User: The target is an anti-sigma factor antagonist from Streptosporangiaceae.

Target sequence: METFRMAAQHSDGSVLVTITGELDIATRPELCDYVDRLLRPRPGTLVLDLSEVTFMDACGLGALIILRRHATERGTRLAICGASSAVSSVISMTGLTPFFPVSPEAAAPFDGPQRRPPPEHVSTGTGGSGLYLIVGGNRFNL

Starting binder: MTEKEILNELRKALRRLLKRVEAAKAKAKTMAEKKAAGQKLLDAWFARYEKRLNGLSPELREEFKANARFQVQLAVYRPN

Here is the predicted structure of the unmutated complex.
Amino acid sequence: METFRMAAQHSDGSVLVTITGELDIATRPELCDYVDRLLRPRPGTLVLDLSEVTFMDACGLGALIILRRHATERGTRLAICGASSAVSSVISMTGLTPFFPVSPEAAAPFDGPQRRPPPEHVSTGTGGSGLYLIVGGNRFNL
Amino acid sequence: MTEKEILNELRKALRRLLKRVEAAKAKAKTMAEKKAAGQKLLDAWFARYEKRLNGLSPELREEFKANARFQVQLAVYRPN
């Protein structure tokens, strides 16, 4: 029986959300609802740990875009501290690697050792609503 | 069935389809053969699950179908 689980930890104005299992069209509503509740206090930073995501599809990627938009609306910075191969595969094959940088150092406030090579850096910027992506030289508002 | 139950059934079925696409791809020699195998499996899958897909709202149904096409395309083009 596959289990989709989410857990949250708080430290110094940041919240870390650890996601385990499958991130797809069926689990997207639970993820968005969970994170939206964590965004109501307006934390400074929302950190996603996607290292235990066992499967992700394009609808799961859509969920990440939605979460980024919702964080921006609350003035919260979004960071990703880890990504499984399932997550990385979808992001890289869609050409969106520049828009979802993995920053292991984002987990530092939570006292977890992070023994990873530095991620390939990708620029994300804010415009009007708070977030946008650059894909193939084109800007997409989030 | 609820919409959540339909989605759960369909996502499991989609994962089985993707495994079949990888297996068929492993036997194919050319990209043309890989694309044809993936398309054949996807068409059969859409036919098999048509009633389940129609149990979703129209917007969600079309989103799932687009996702299925995309995932098969990714599987076909993925090395190995």

Model: All structures and binding outcomes here are computed predictions, not assay measurements.

User: What happens to binding when the binder swaps Lys12 to Arg and Tyr77 to Leu?

Model: It likely goes up, and this design becomes the parent sequence. In the binder's first helix, Arg12 reaches target Met1, whereas lysine has no lasting partner. In its third helix, Leu77 nestles against target Met93, which tyrosine only grazes. Either swap could be responsible.

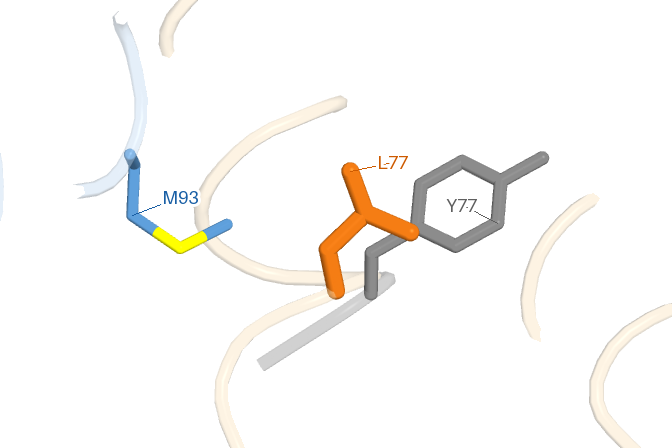
Tyr77 to Leu beside target Met93, with the old side chain gray, the new orange and target residues blue. The close-ups each come from a single predicted structure, whose polar contacts are dashed; the description keeps to bonds found in a majority of the models.

User: Are Ile6 to Arg and Asn8 to Glu together predicted to strengthen or weaken binding?

Model: To weaken it, so the parent sequence stays. Binder Ile6 has no stable target contact, and Asn8 only brushes target Ala26. The new design cannot be placed reliably, leaving the cause unclear.

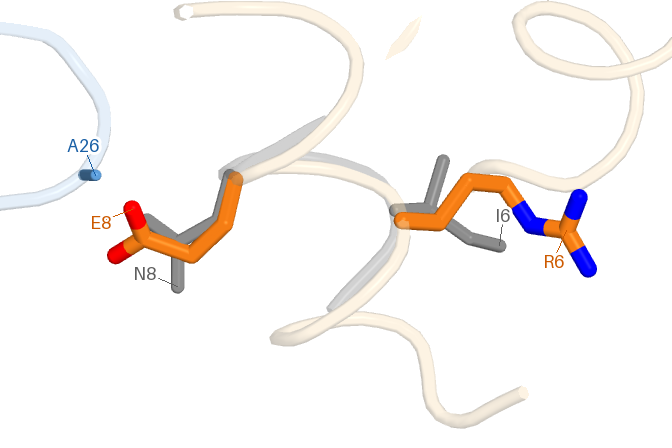
Ile6 to Arg and Asn8 to Glu, overlaid on the parent's pose, with target Ala26.

User: Is Gln73 to Lys a gain-of-affinity swap?

Model: No, predicted affinity is about unchanged, and the swap is dropped. Neither side chain consistently reaches the target from this third-helix position.

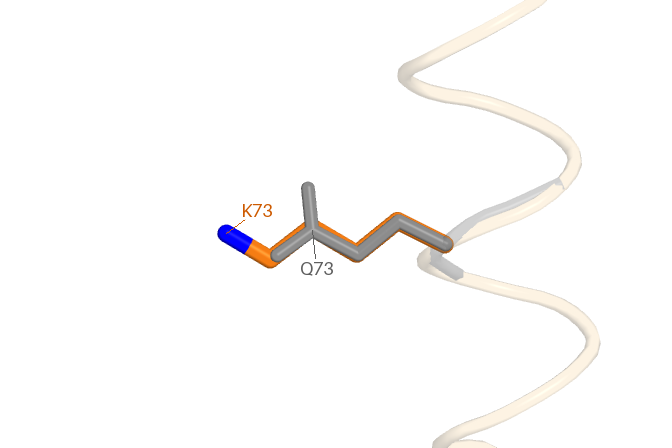
Gln73 to Lys, with the old binder overlaid on the new pose.

User: What happens to binding with Arg12 to Ala?

Model: It likely stays put, and the parent sequence keeps Arg12. Alanine loses the contact with target Met1, which therefore seems dispensable. That hints that binder Leu77 matters more in the first design.

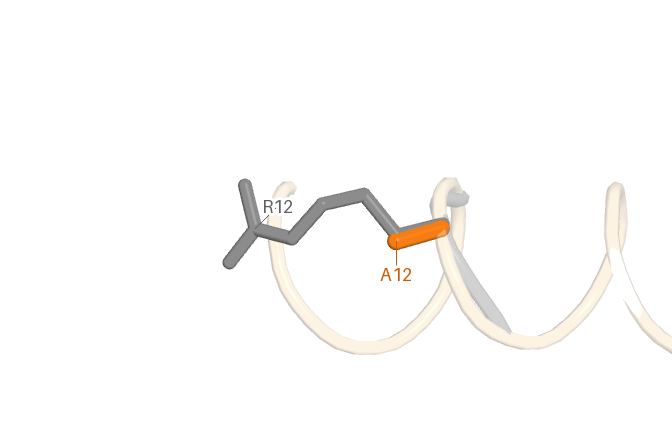
Arg12 to Ala, with the old binder overlaid on the new pose.

User: Is Arg11 to Glu predicted to strengthen or weaken binding?

Model: To weaken it greatly, so Arg11 stays. From the first helix, it forms salt bridges with target Glu22 and Asp24 and rests against Ala26. The glutamate design has no dependable pose, plausibly because that acidic loop repels another negative charge.

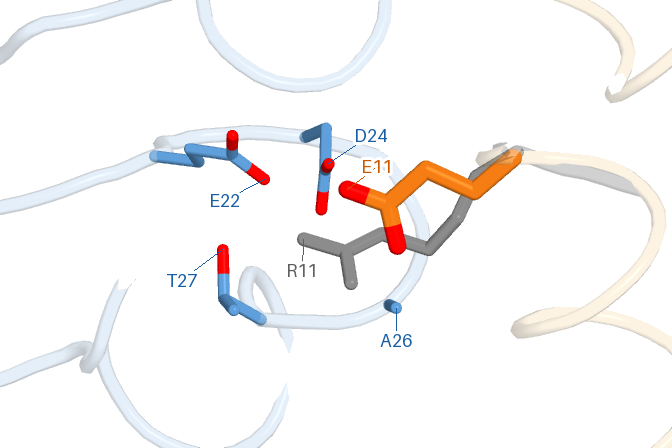
Arg11 to Glu, overlaid on the parent's pose, with target Glu22, Asp24 and Ala26.

User: Does Gln71 to Met gain affinity?

Model: Yes, predicted affinity improves greatly, making this the parent sequence. On the third helix, glutamine touches target Asp57 and hydrogen-bonds to the Ala58 backbone. Methionine gives up that bond but lies against both target Phe55 and Asp57, so a flexible, nonpolar chain seems to fit better. The gain comes despite binder Arg12 and Leu77 losing their contacts.

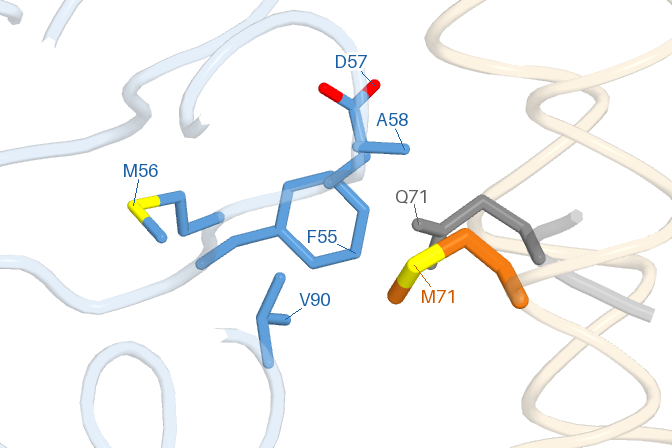
Gln71 to Met near target Phe55, Asp57 and Ala58.

User: What happens to binding with Glu63 to Leu?

Model: It likely rises sharply, and the swap joins the parent sequence. This third-helix position loses a salt bridge to target Arg28, keeps touching Ile25 and Cys59, and adds Phe140. The pose shifts, bringing binder Leu7, Ala66 and Phe70 against target Ala26, Phe140 and Leu133, respectively. Leucine probably suits its hydrophobic neighbors better than a charged group does.

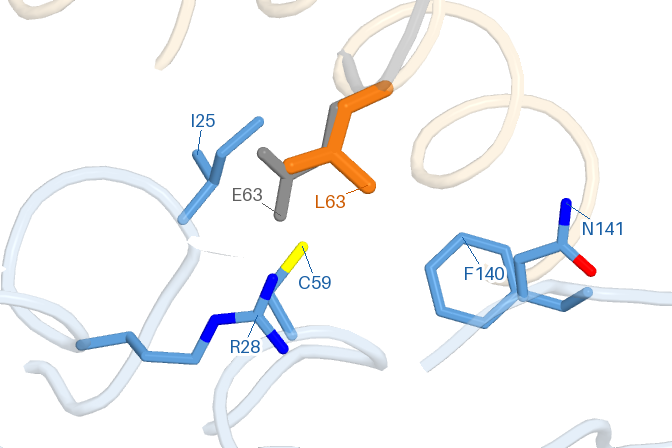
Glu63 to Leu, with the old binder overlaid on the new pose, near target Ile25, Arg28, Cys59 and Phe140.

User: Is Arg11 to Lys expected to strengthen or weaken binding?

Model: To weaken it greatly, so it is set aside. Lysine still bridges to target Glu22 and Asp24 but misses Ala26. Binder Leu63 also loses target Phe140, while binder Leu7 gains target Ile25. Charge alone appears insufficient, and arginine's reach and broad, flat tip may matter.

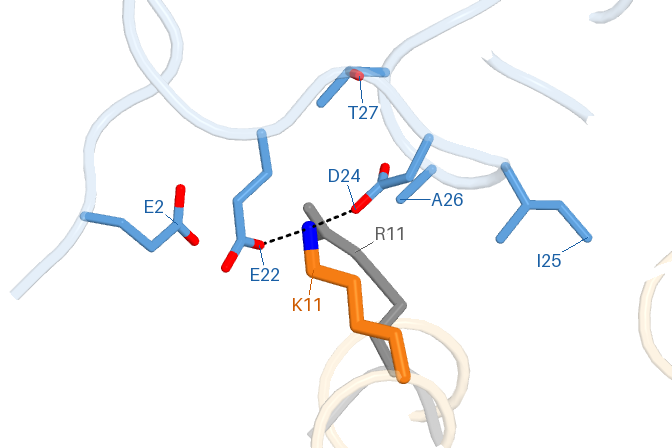
Arg11 to Lys near target Glu22, Asp24, Ile25 and Ala26.

User: Is Arg11 to His a gain-of-affinity swap?

Model: No, predicted affinity falls steeply, and arginine remains. No reliable binding arrangement emerges. Histidine is shorter and mostly uncharged, so it probably cannot replace the salt bridges to target Glu22 and Asp24.

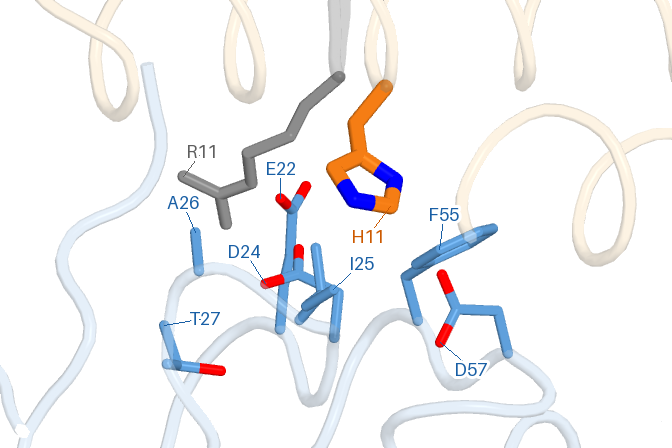
Arg11 to His near target Glu22, Asp24 and Ala26.

User: What happens to binding with Met71 to Arg?

Model: It likely drops a long way, so Met71 stays. Methionine rests against target Asp57, which might seem to invite a positive charge, yet the arginine design has no trustworthy pose. Burying a large charged group here may cost more than a salt bridge could repay.

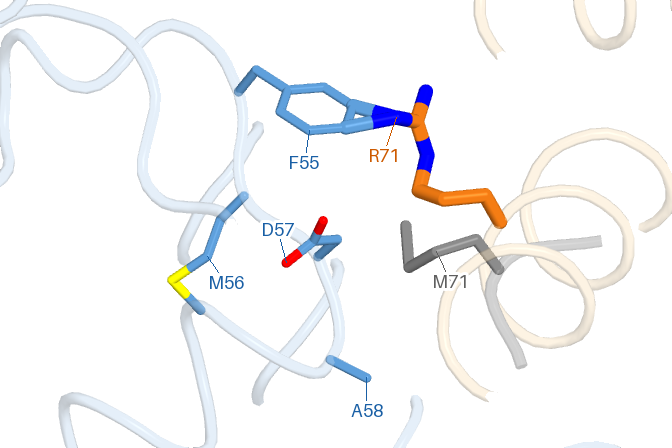
Met71 to Arg near target Phe55, Met56, Asp57 and Ala58.

User: Is Arg11 to Ile predicted to strengthen or weaken binding?

Model: To weaken it severely, leaving the parent sequence unchanged. Isoleucine touches target Asp24 and Ile25, and binder Leu7 also reaches that Ile25. Both of arginine's salt bridges vanish, however, and the new packing apparently cannot compensate.

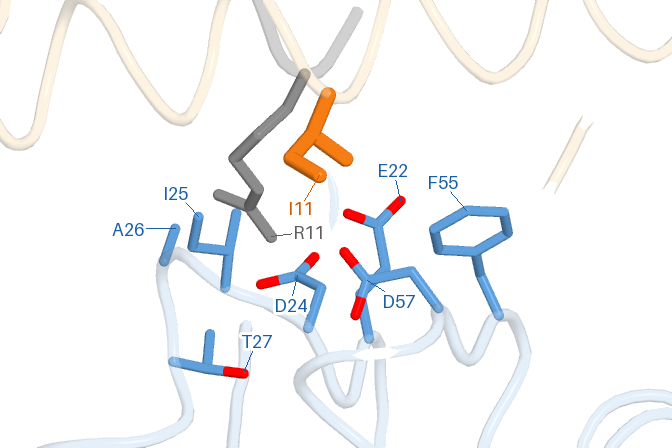
Arg11 to Ile near target Glu22, Asp24 and Ile25.

User: Do Asn67 to Gln and Met71 to Tyr together gain affinity?

Model: No, predicted affinity is much lower, and neither is kept. Binder Asn67, a helical turn from Met71, hydrogen-bonds to target Asp57 and the Ala58 backbone while touching Cys59 and Phe140. A longer amide could misalign those bonds, or tyrosine could crowd the site. The pose is uncertain, and this design cannot separate the two effects.

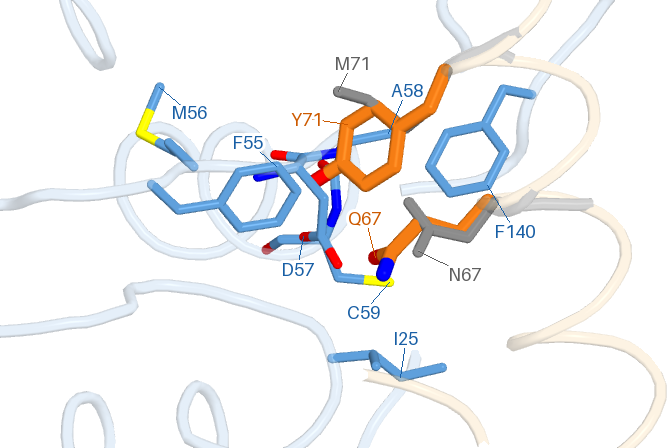
Asn67 to Gln and Met71 to Tyr, overlaid on the parent's pose, with target Phe55, Asp57, Ala58 and Cys59.

User: What happens with Met71 to Tyr alone?

Model: Binding likely falls sharply, so methionine stays. Again there is no dependable pose, perhaps because a rigid ring cannot fit against target Asp57 as methionine does. Tyrosine is enough to account for the paired result, leaving the effect of Asn67 to Gln unknown.

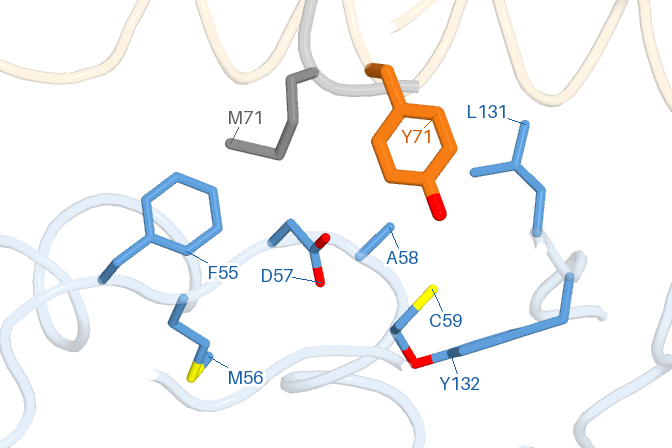
Met71 to Tyr near target Phe55, Asp57 and Ala58.

User: Is Leu74 to Arg predicted to strengthen or weaken binding?

Model: To weaken it greatly, so it is dropped. On the third helix, leucine only skims target Val90, Met93 and Val135. Arginine presses against the first two and hydrogen-bonds to target Ser89, while binder Phe70 and Met71 gain target Met93 and Phe55, respectively. But Phe70 loses target Leu133, and binder Arg78 loses its bond to Ser89. These mixed changes offer no clear explanation, though charge on a nonpolar patch may be costly.

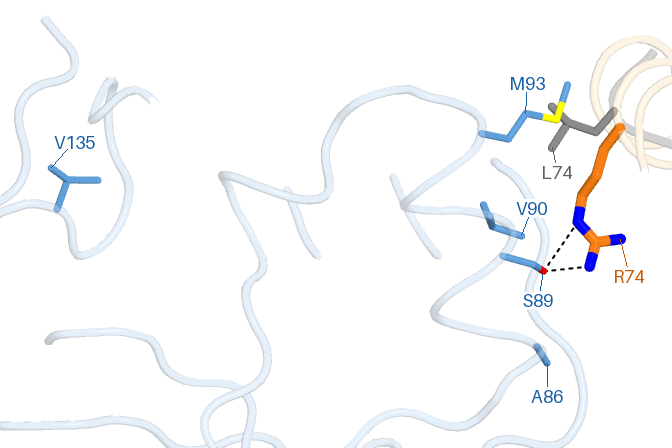
Leu74 to Arg near target Ser89, Val90, Met93 and Val135.

User: Is Arg78 to Asn a gain-of-affinity swap?

Model: No, predicted affinity stays about level, and Arg78 is retained. This binder loop position still touches target Met93 but loses its hydrogen bond to Ser89, suggesting that bond contributes little.

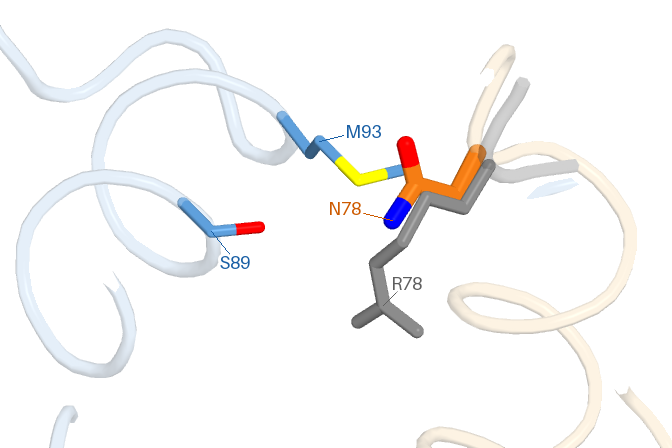
Arg78 to Asn near target Ser89 and Met93.

User: What happens to binding with Arg11 to Met?

Model: It likely falls steeply, so the parent sequence stands. Methionine lies against target Asp24, Ile25, Phe55 and Asp57 but cannot form arginine's salt bridges, and binder Arg15 loses its own bridge to target Glu22. Broader packing seems a poor substitute for those charge pairs.

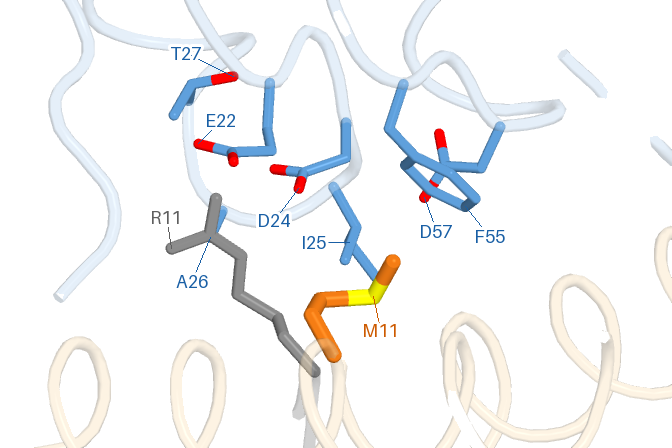
Arg11 to Met near target Glu22, Asp24, Ile25, Phe55 and Asp57.

User: Which design is best overall?

Model: The one carrying Lys12 to Arg, Glu63 to Leu, Gln71 to Met and Tyr77 to Leu. It is predicted to bind far better than the start, with a confidently modelled interface.

Final binder: MTEKEILNELRRALRRLLKRVEAAKAKAKTMAEKKAAGQKLLDAWFARYEKRLNGLSPELRELFKANARFMVQLAVLRPN

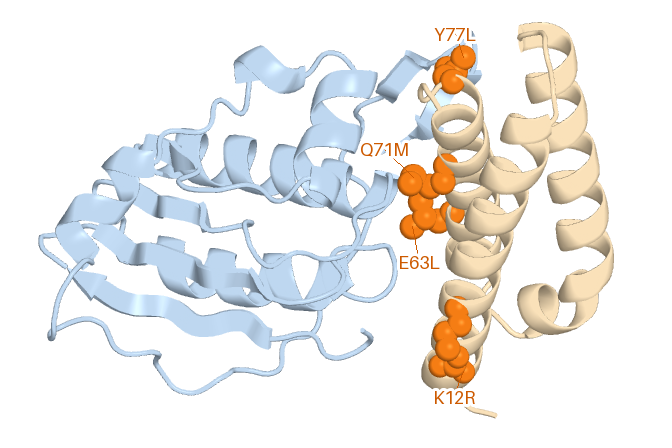
The final complex, with the target pale blue, the binder pale orange and changed side chains as orange spheres.

User: What does this target want from a binder?

Model: On the binder's first helix, the predictions favor Arg11 facing target Glu22 and Asp24, with binder Arg15 also pairing with Glu22. On the third helix, they favor nonpolar side chains: Leu63 against target Ile25, Cys59 and Phe140, and flexible Met71 against target Asp57.

Between them, binder Asn67 supplies hydrogen bonds and Phe70 covers a patch including target Leu133, Val135 and Phe140, though neither is swapped alone. Binder positions 12 and 78 look tolerant. So does 73 in the earlier pose, although Gln73 touches target Val135 and hydrogen-bonds to Asn138 in the final one.

The predictions argue against replacing binder Arg11, even with lysine, against arginine or tyrosine at 71, against arginine at 74, and against combining arginine at 6 with glutamate at 8.